The target is a two-component system response regulator from Actinomycetes, possibly just one domain of it, and the binder is a nanobody.

Target sequence: MDDSRHEVRRAGRTVELSPTEYRLLNYLLSHQGHVLSRAQILEAVWQYDFGGDTVVVERFISNLRRKIDQGHAPLLHTVRGVGYTLREQAHK

Starting nanobody: QVQLQESGGGLVQAGGSLRLSCAASGRTDGTYAMGWFRQAPGTEREFVAAIYVNVGIEYYADSVKGRFTISIDKAKNTVYLQMNSLKPEDTAVYYCAANELSPSRRYTTYWGQGTQVTVSS

Predicted complex (target, then binder):
């Protein structure tokens, strides 16, 4: 797997991501359209780092949403009681 | 089941521009990302750029950022790579790739045949 960080853009603008935000975005993109639970995200992105709990997932989702969705059609959606998904905008 | 056809390669002077095209055909509704990789003789295939086709998030390797732009025409299932400010180091065979997620949740990468890009000094 290529673990090099690449430049990320949306709508012609570079999106500046921390290393963990970058991994989170990659995971969400690799499973776009699928609803991923907090536990799935924690395991995949934090790679068995038992120092974190699912609350850390919420913080990073909030940060990522601010960086990729602010000023644009939302891509990062919360599915109440289930988790998160990255997909094309639903009807507003 | 996805077939990829690259075009647009050729010979160009350093500093010049070239646009590659990759048309996807067959069953494309499971394709979530398309992109470009390149390989020069005696090297490993390296990532160049990709676009997540429904969400429009683009990724670029550091070696090409600011010079290359990926775009997609969803109606034609065709991805483009606009290559500007070309350098001799960009000389390689460029491969189109498409990532598919099947209904059974299997991830598959399909590759095109490749198109040669040669940048002369």

Numbering is sequential along each chain, with no antibody scheme. Every structure and binding effect here is a computer prediction, not a measurement.

The site combines a target strand (E7 to R10), a helix face (Y22, N26, L29, S30) and loop residues including H6, Q32, L75, R87 and E88. The binder's CDR2 lies across it, with E58 and the adjoining framework residue Y60 forming backbone hydrogen bonds to the target's R9 and E7. Each round makes substitutions in the running best, initially the starting nanobody.

If we make Y59→R and Y107→S, do we lose affinity? Yes, predicted affinity falls. In CDR2, Y59 rests against the target's H6, V8, Y22 and L29 and hydrogen-bonds to N26, while Y107 in CDR3 bonds to the target's S30 backbone. Both rings go, and the variant cannot be placed reliably.

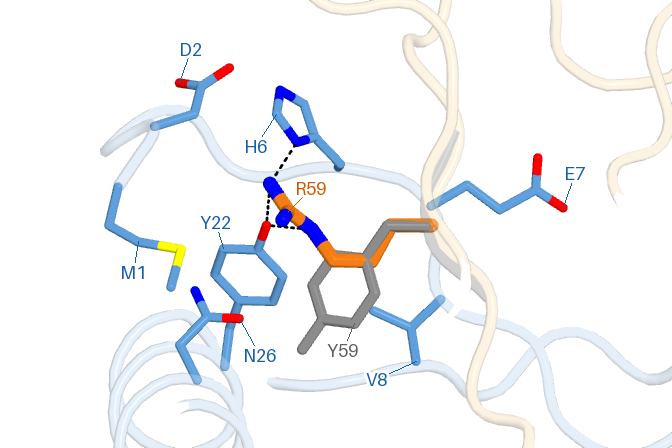
Y59→R beside target H6, V8, Y22 and N26, with the old side chain gray, the new one orange and target residues blue. The close-ups each come from a single predicted structure, whose polar contacts are dashed; a bond that most other predictions lack is treated as absent in the text.

Were the binder to carry I57→G and Y107→E, how would it fare? Likely far worse than the running best, with no dependable pose. I57 in CDR2 nestles against the target's R10, L29 and L75. Glycine probably leaves that space empty, though the glutamate at 107 may share the blame.

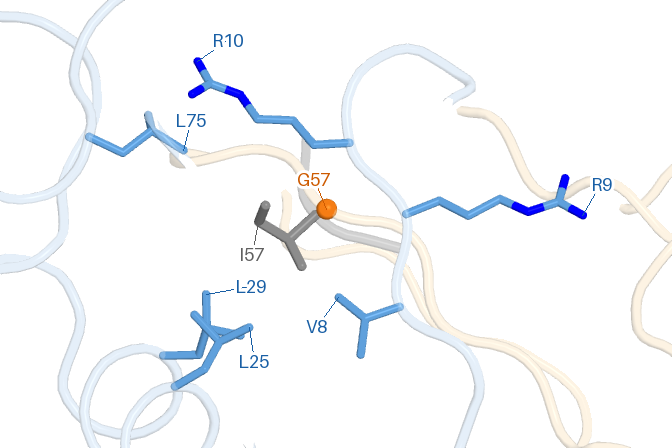
I57→G, overlaid on the earlier pose, near target R10, L29 and L75.

Do Y59→W and Y107→F undermine what the running best does well? Yes, predicted binding weakens and the pose becomes uncertain. Both positions stay aromatic but lose their hydroxyls, which suggests that rings alone cannot replace the bonds to target N26 and S30.

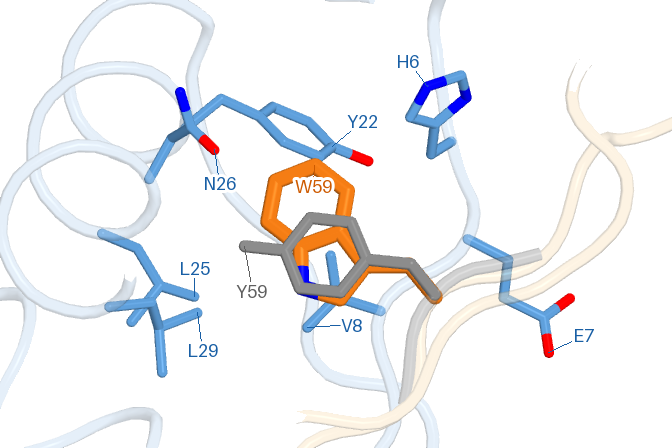
Y59→W among target H6, V8, Y22, N26 and L29.

If we make V55→M and Y59→H, do we lose affinity? Yes, predicted affinity drops sharply, and no clear pose emerges. V55 in CDR2 sits against the target's L75 and R87. Methionine is longer and histidine shorter than what each replaces, so either could spoil the fit.

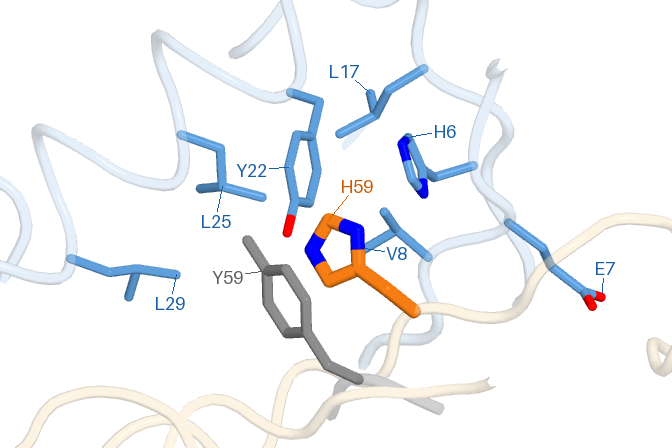
Y59→H near target H6, V8, Y22 and L29.

How would a binder with Y32→W and Y107→L fare? Likely far worse, and its placement is unresolved. The binder's Y32, in CDR1, only grazes the target's Q32. Tryptophan adds bulk there, while leucine at 107 cannot supply a side-chain hydrogen bond to target S30.

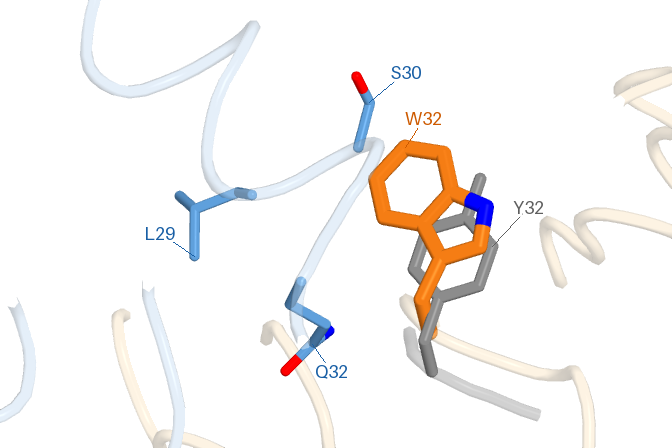
Y32→W beside target L29, S30 and Q32.

Do Y32→N, Y52→M and N54→Y undermine the running best? Yes, severely in the prediction, leaving no trustworthy pose. Y52 in CDR2 covers the target's L29, whereas the binder's Y32 and N54 only brush the site's edge. Losing that cover is a plausible cause, but it is not isolated.

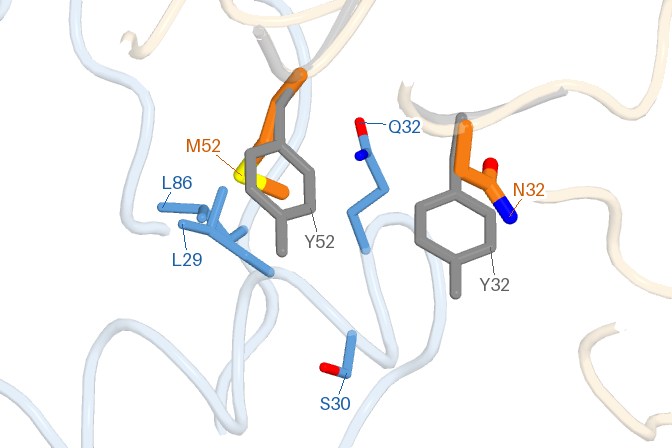
Y52→M and Y32→N, overlaid on the earlier pose, near target L29, S30 and Q32.

If we make V55→L alone, do we lose affinity? Yes, the predicted loss is large and the pose is unsettled. Leucine is also hydrophobic, but longer and branched farther out. The spot against target L75 and R87 seems sensitive to shape.

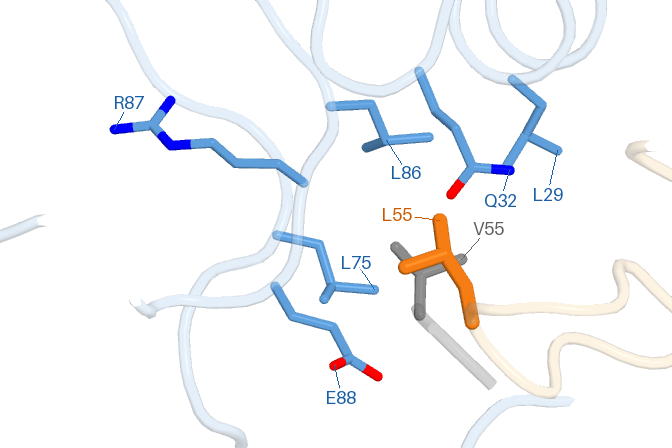
V55→L near target L75, L86, R87 and E88.

Were the binder to carry N54→S and L101→I, how would it fare? Likely far worse, with no reliable placement. N54 skims the target's Q32 and E88, and L101 in CDR3 has no stable contact, so the contacts do not explain the drop.

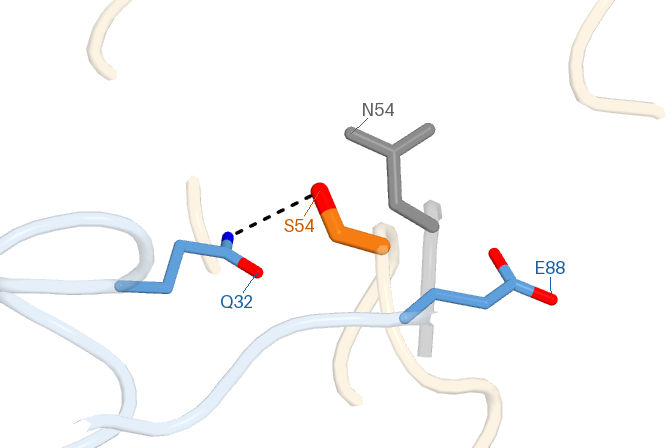
N54→S beside target Q32 and E88.

Do V55→L and Y59→W together undermine the running best? Yes, predicted binding is weaker. Both enlarge residues already fitted to the target, near L75 and Y22 respectively. The setback is smaller than with V55→L alone, but without a firm pose we cannot say why.

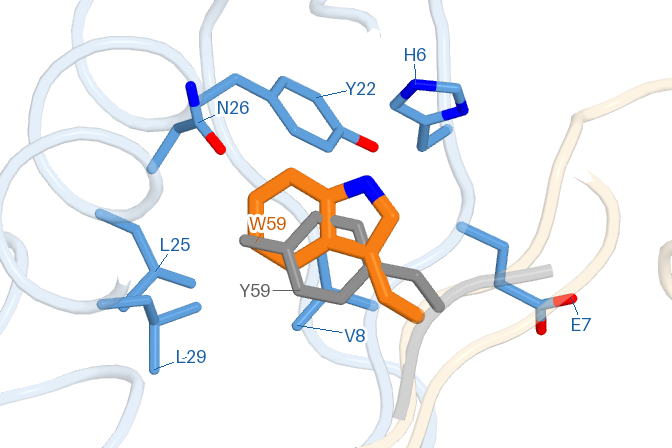
Y59→W near target H6, Y22, N26 and L29.

If we make Y52→R and V55→T, do we lose affinity? Yes, predicted affinity falls and the pose is doubtful. Arginine brings charge beside the target's L29, and threonine keeps valine's shape but puts a hydroxyl near L75. Both leucines probably prefer less polar neighbors.

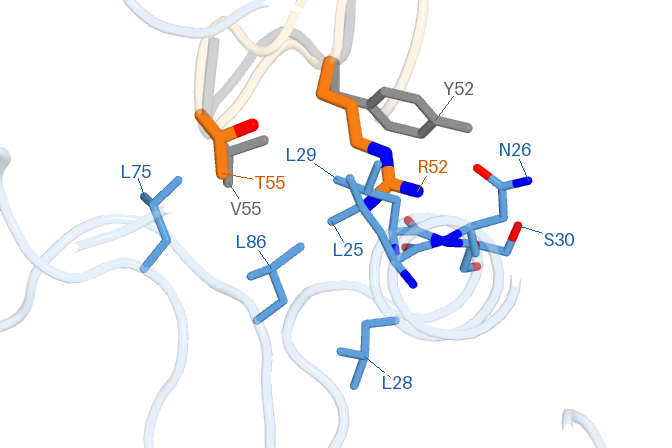
Y52→R and V55→T, overlaid on the earlier pose, near target L29, L75 and L86.

How would a binder with only Y52→V fare? Likely far worse, with no convincing pose. Valine is hydrophobic but small. Together with the methionine and arginine variants, this suggests that the target's L29 favors a broad ring against it.

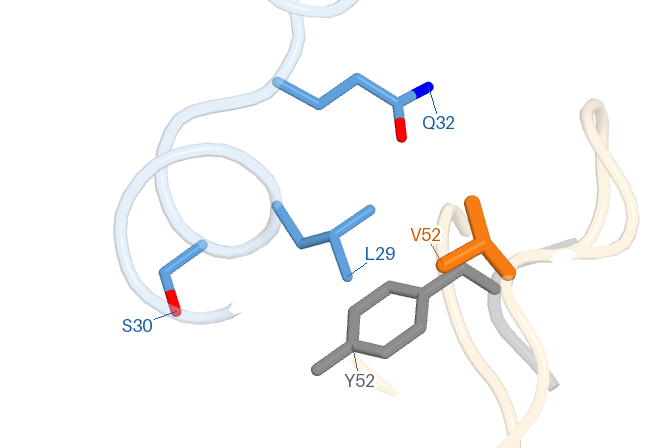
Y52→V beside target L29, S30 and Q32.

Do E58→P, Y59→N and R105→N undermine the running best? Yes, predicted binding declines and the placement is unclear. Proline has no backbone NH and may disturb the pairing of E58 with target R9. Asparagine at 59 gives up the ring, while R105 in CDR3 has only a glancing contact with target H34 to lose.

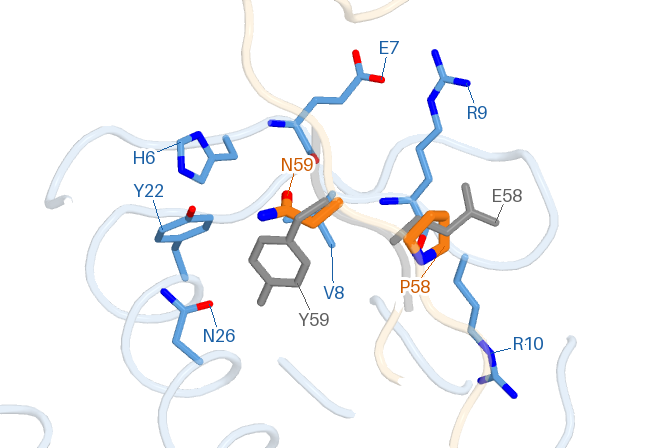
Y59→N and E58→P, overlaid on the earlier pose, near target V8, R9, Y22 and N26.

If we make R105→I and R106→Y, do we lose affinity? No, we are predicted to gain it, and this becomes the running best. The faint touch on target H34 disappears, and neither new CDR3 residue makes a lasting contact. Shedding positive charge near an arginine-rich target might help, but the contacts offer no explanation.

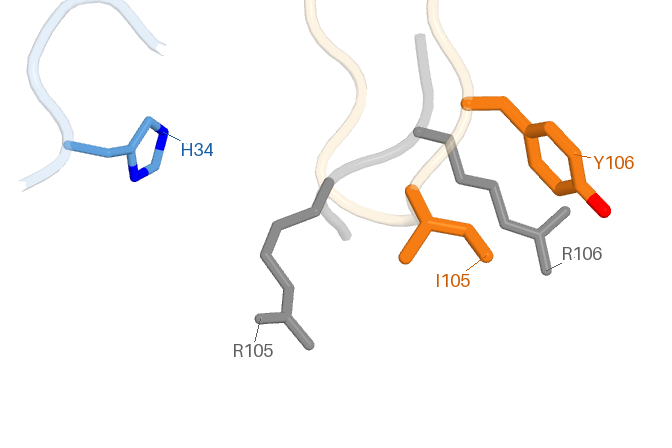
R105→I and R106→Y, with target H34.

Were the binder to add N54→S, E100→R and T109→D, how would it fare? Likely better than the running best, so all three carry forward. N54, by now resting on target E88, gives way to a serine that hydrogen-bonds to target Q32. Positions 100 and 109 in CDR3 stay off the target, yet the loop's contacts shift: P103 settles on target S30, Y106 packs against and bonds to target H6, and Y107 loses its bond to S30. N54→S also appears in an earlier losing pair, so context seems to matter.

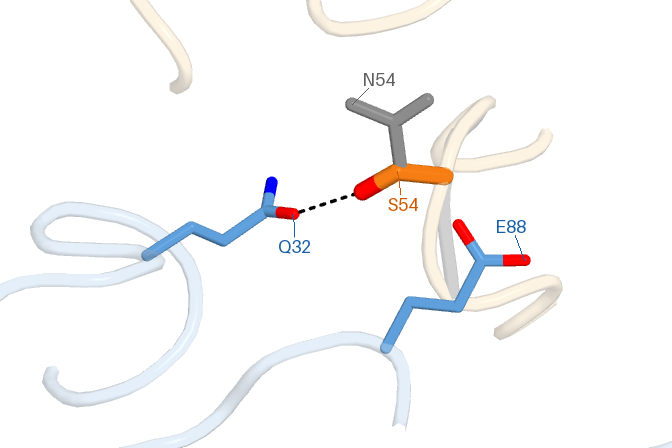
N54→S with target Q32 and E88.

Do A33→T and G56→R undermine the running best? No, they are predicted to build on it, and both stay. Position 33 in CDR1 remains out of contact, and R56 in CDR2 only skims target R9 and R10, much as glycine does. The benefit may be indirect: the framework's F68 backbone and T69 now hydrogen-bond to target R9, and P103 reaches target Q32.

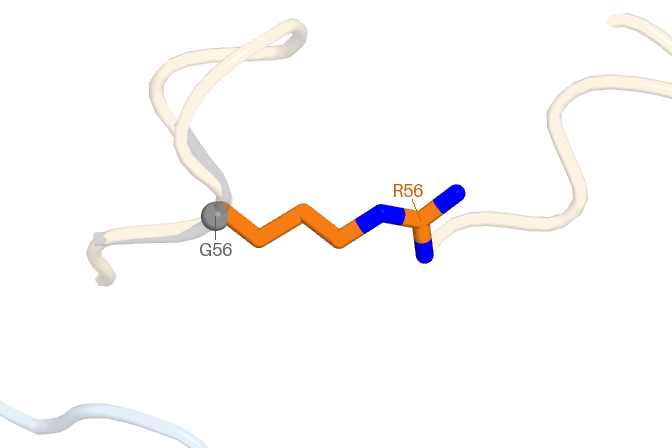
G56→R, with no target residue close enough to be drawn.

If we make T108→Y, do we lose affinity? No, predicted affinity rises, giving a new running best. Neither residue at this CDR3 position holds a contact with the target, and the bond from S54 to target Q32 is lost. The gain belongs to this substitution, though the contacts do not account for it.

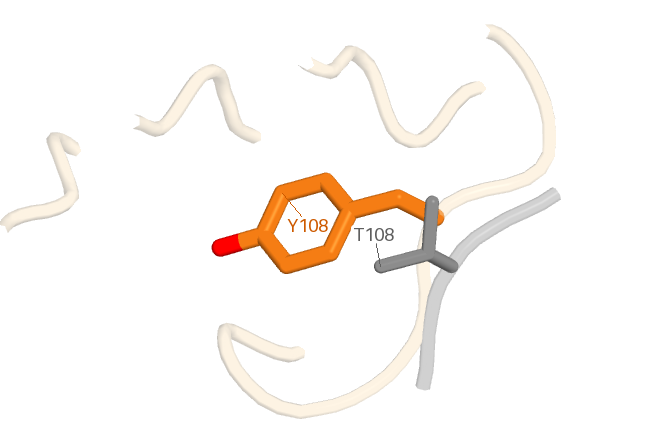
T108→Y, with no target residue near enough to be shown.

How would a binder with S54→N and P103→G fare? Likely worse than the running best. Position 54 only grazes target Q32 and E88 either way. Glycine gives up proline's packing on target S30 and may loosen CDR3. V55 picks up target L86, but the bonds from F68 and T69 to target R9 vanish.

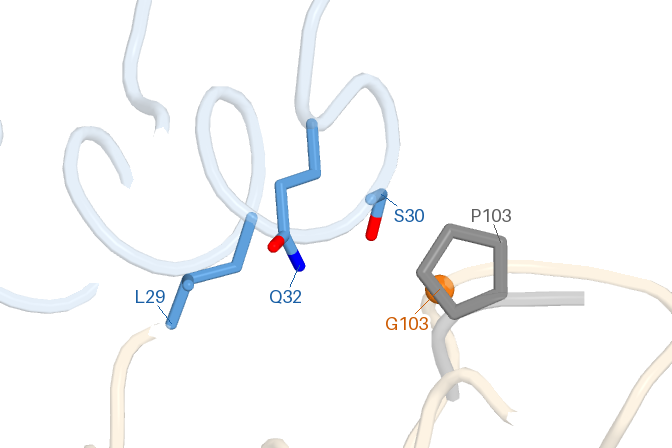
P103→G near target L29, S30 and Q32.

Do E58→H and Y59→W undermine the running best? Yes, the predicted loss is large, and no secure pose remains. E58 both pairs with and leans on target R9, and histidine removes a negative charge beside that arginine. Tryptophan again replaces the tyrosine that bonds to target N26, so either could be responsible.

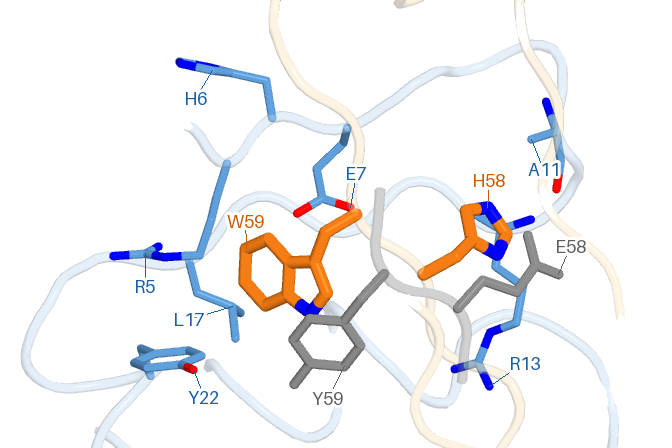
Y59→W and E58→H, with target H6, E7, A11 and Y22.

The best design overall is the one completed by T108→Y, which also carries A33→T, N54→S, G56→R, E100→R, R105→I, R106→Y and T109→D. It is predicted to bind far better than the start, with a confidently modelled interface.

Final nanobody: QVQLQESGGGLVQAGGSLRLSCAASGRTDGTYTMGWFRQAPGTEREFVAAIYVSVRIEYYADSVKGRFTISIDKAKNTVYLQMNSLKPEDTAVYYCAANRLSPSIYYYDYWGQGTQVTVSS

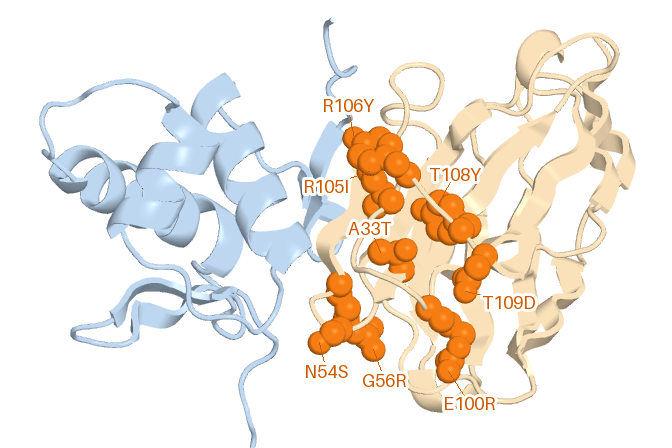
The final complex, with the target pale blue, the binder pale orange and side chains that differ from the start as orange spheres.

For this target, the predictions favor a preserved CDR2 core. The binder's position 52 wants a broad ring over target L29, and 55 a compact hydrophobic valine against L75 and R87; single substitutions support both. Grouped substitutions also favor isoleucine at 57 against target R10, L29 and L75, and tyrosine at 59, with its ring on H6, V8, Y22 and L29 and its hydroxyl toward N26.

Around that core, the favored design pairs the backbones of E58 and Y60 with target R9 and E7, and holds R9 through F68 and T69. Its F47, K65 and P103 rest on target H6, E7 and S30, respectively. The predictions discourage resizing the core residues, making them more polar or putting proline in the paired strand. Gains come instead from the periphery, especially CDR3, often at positions that make no direct contact.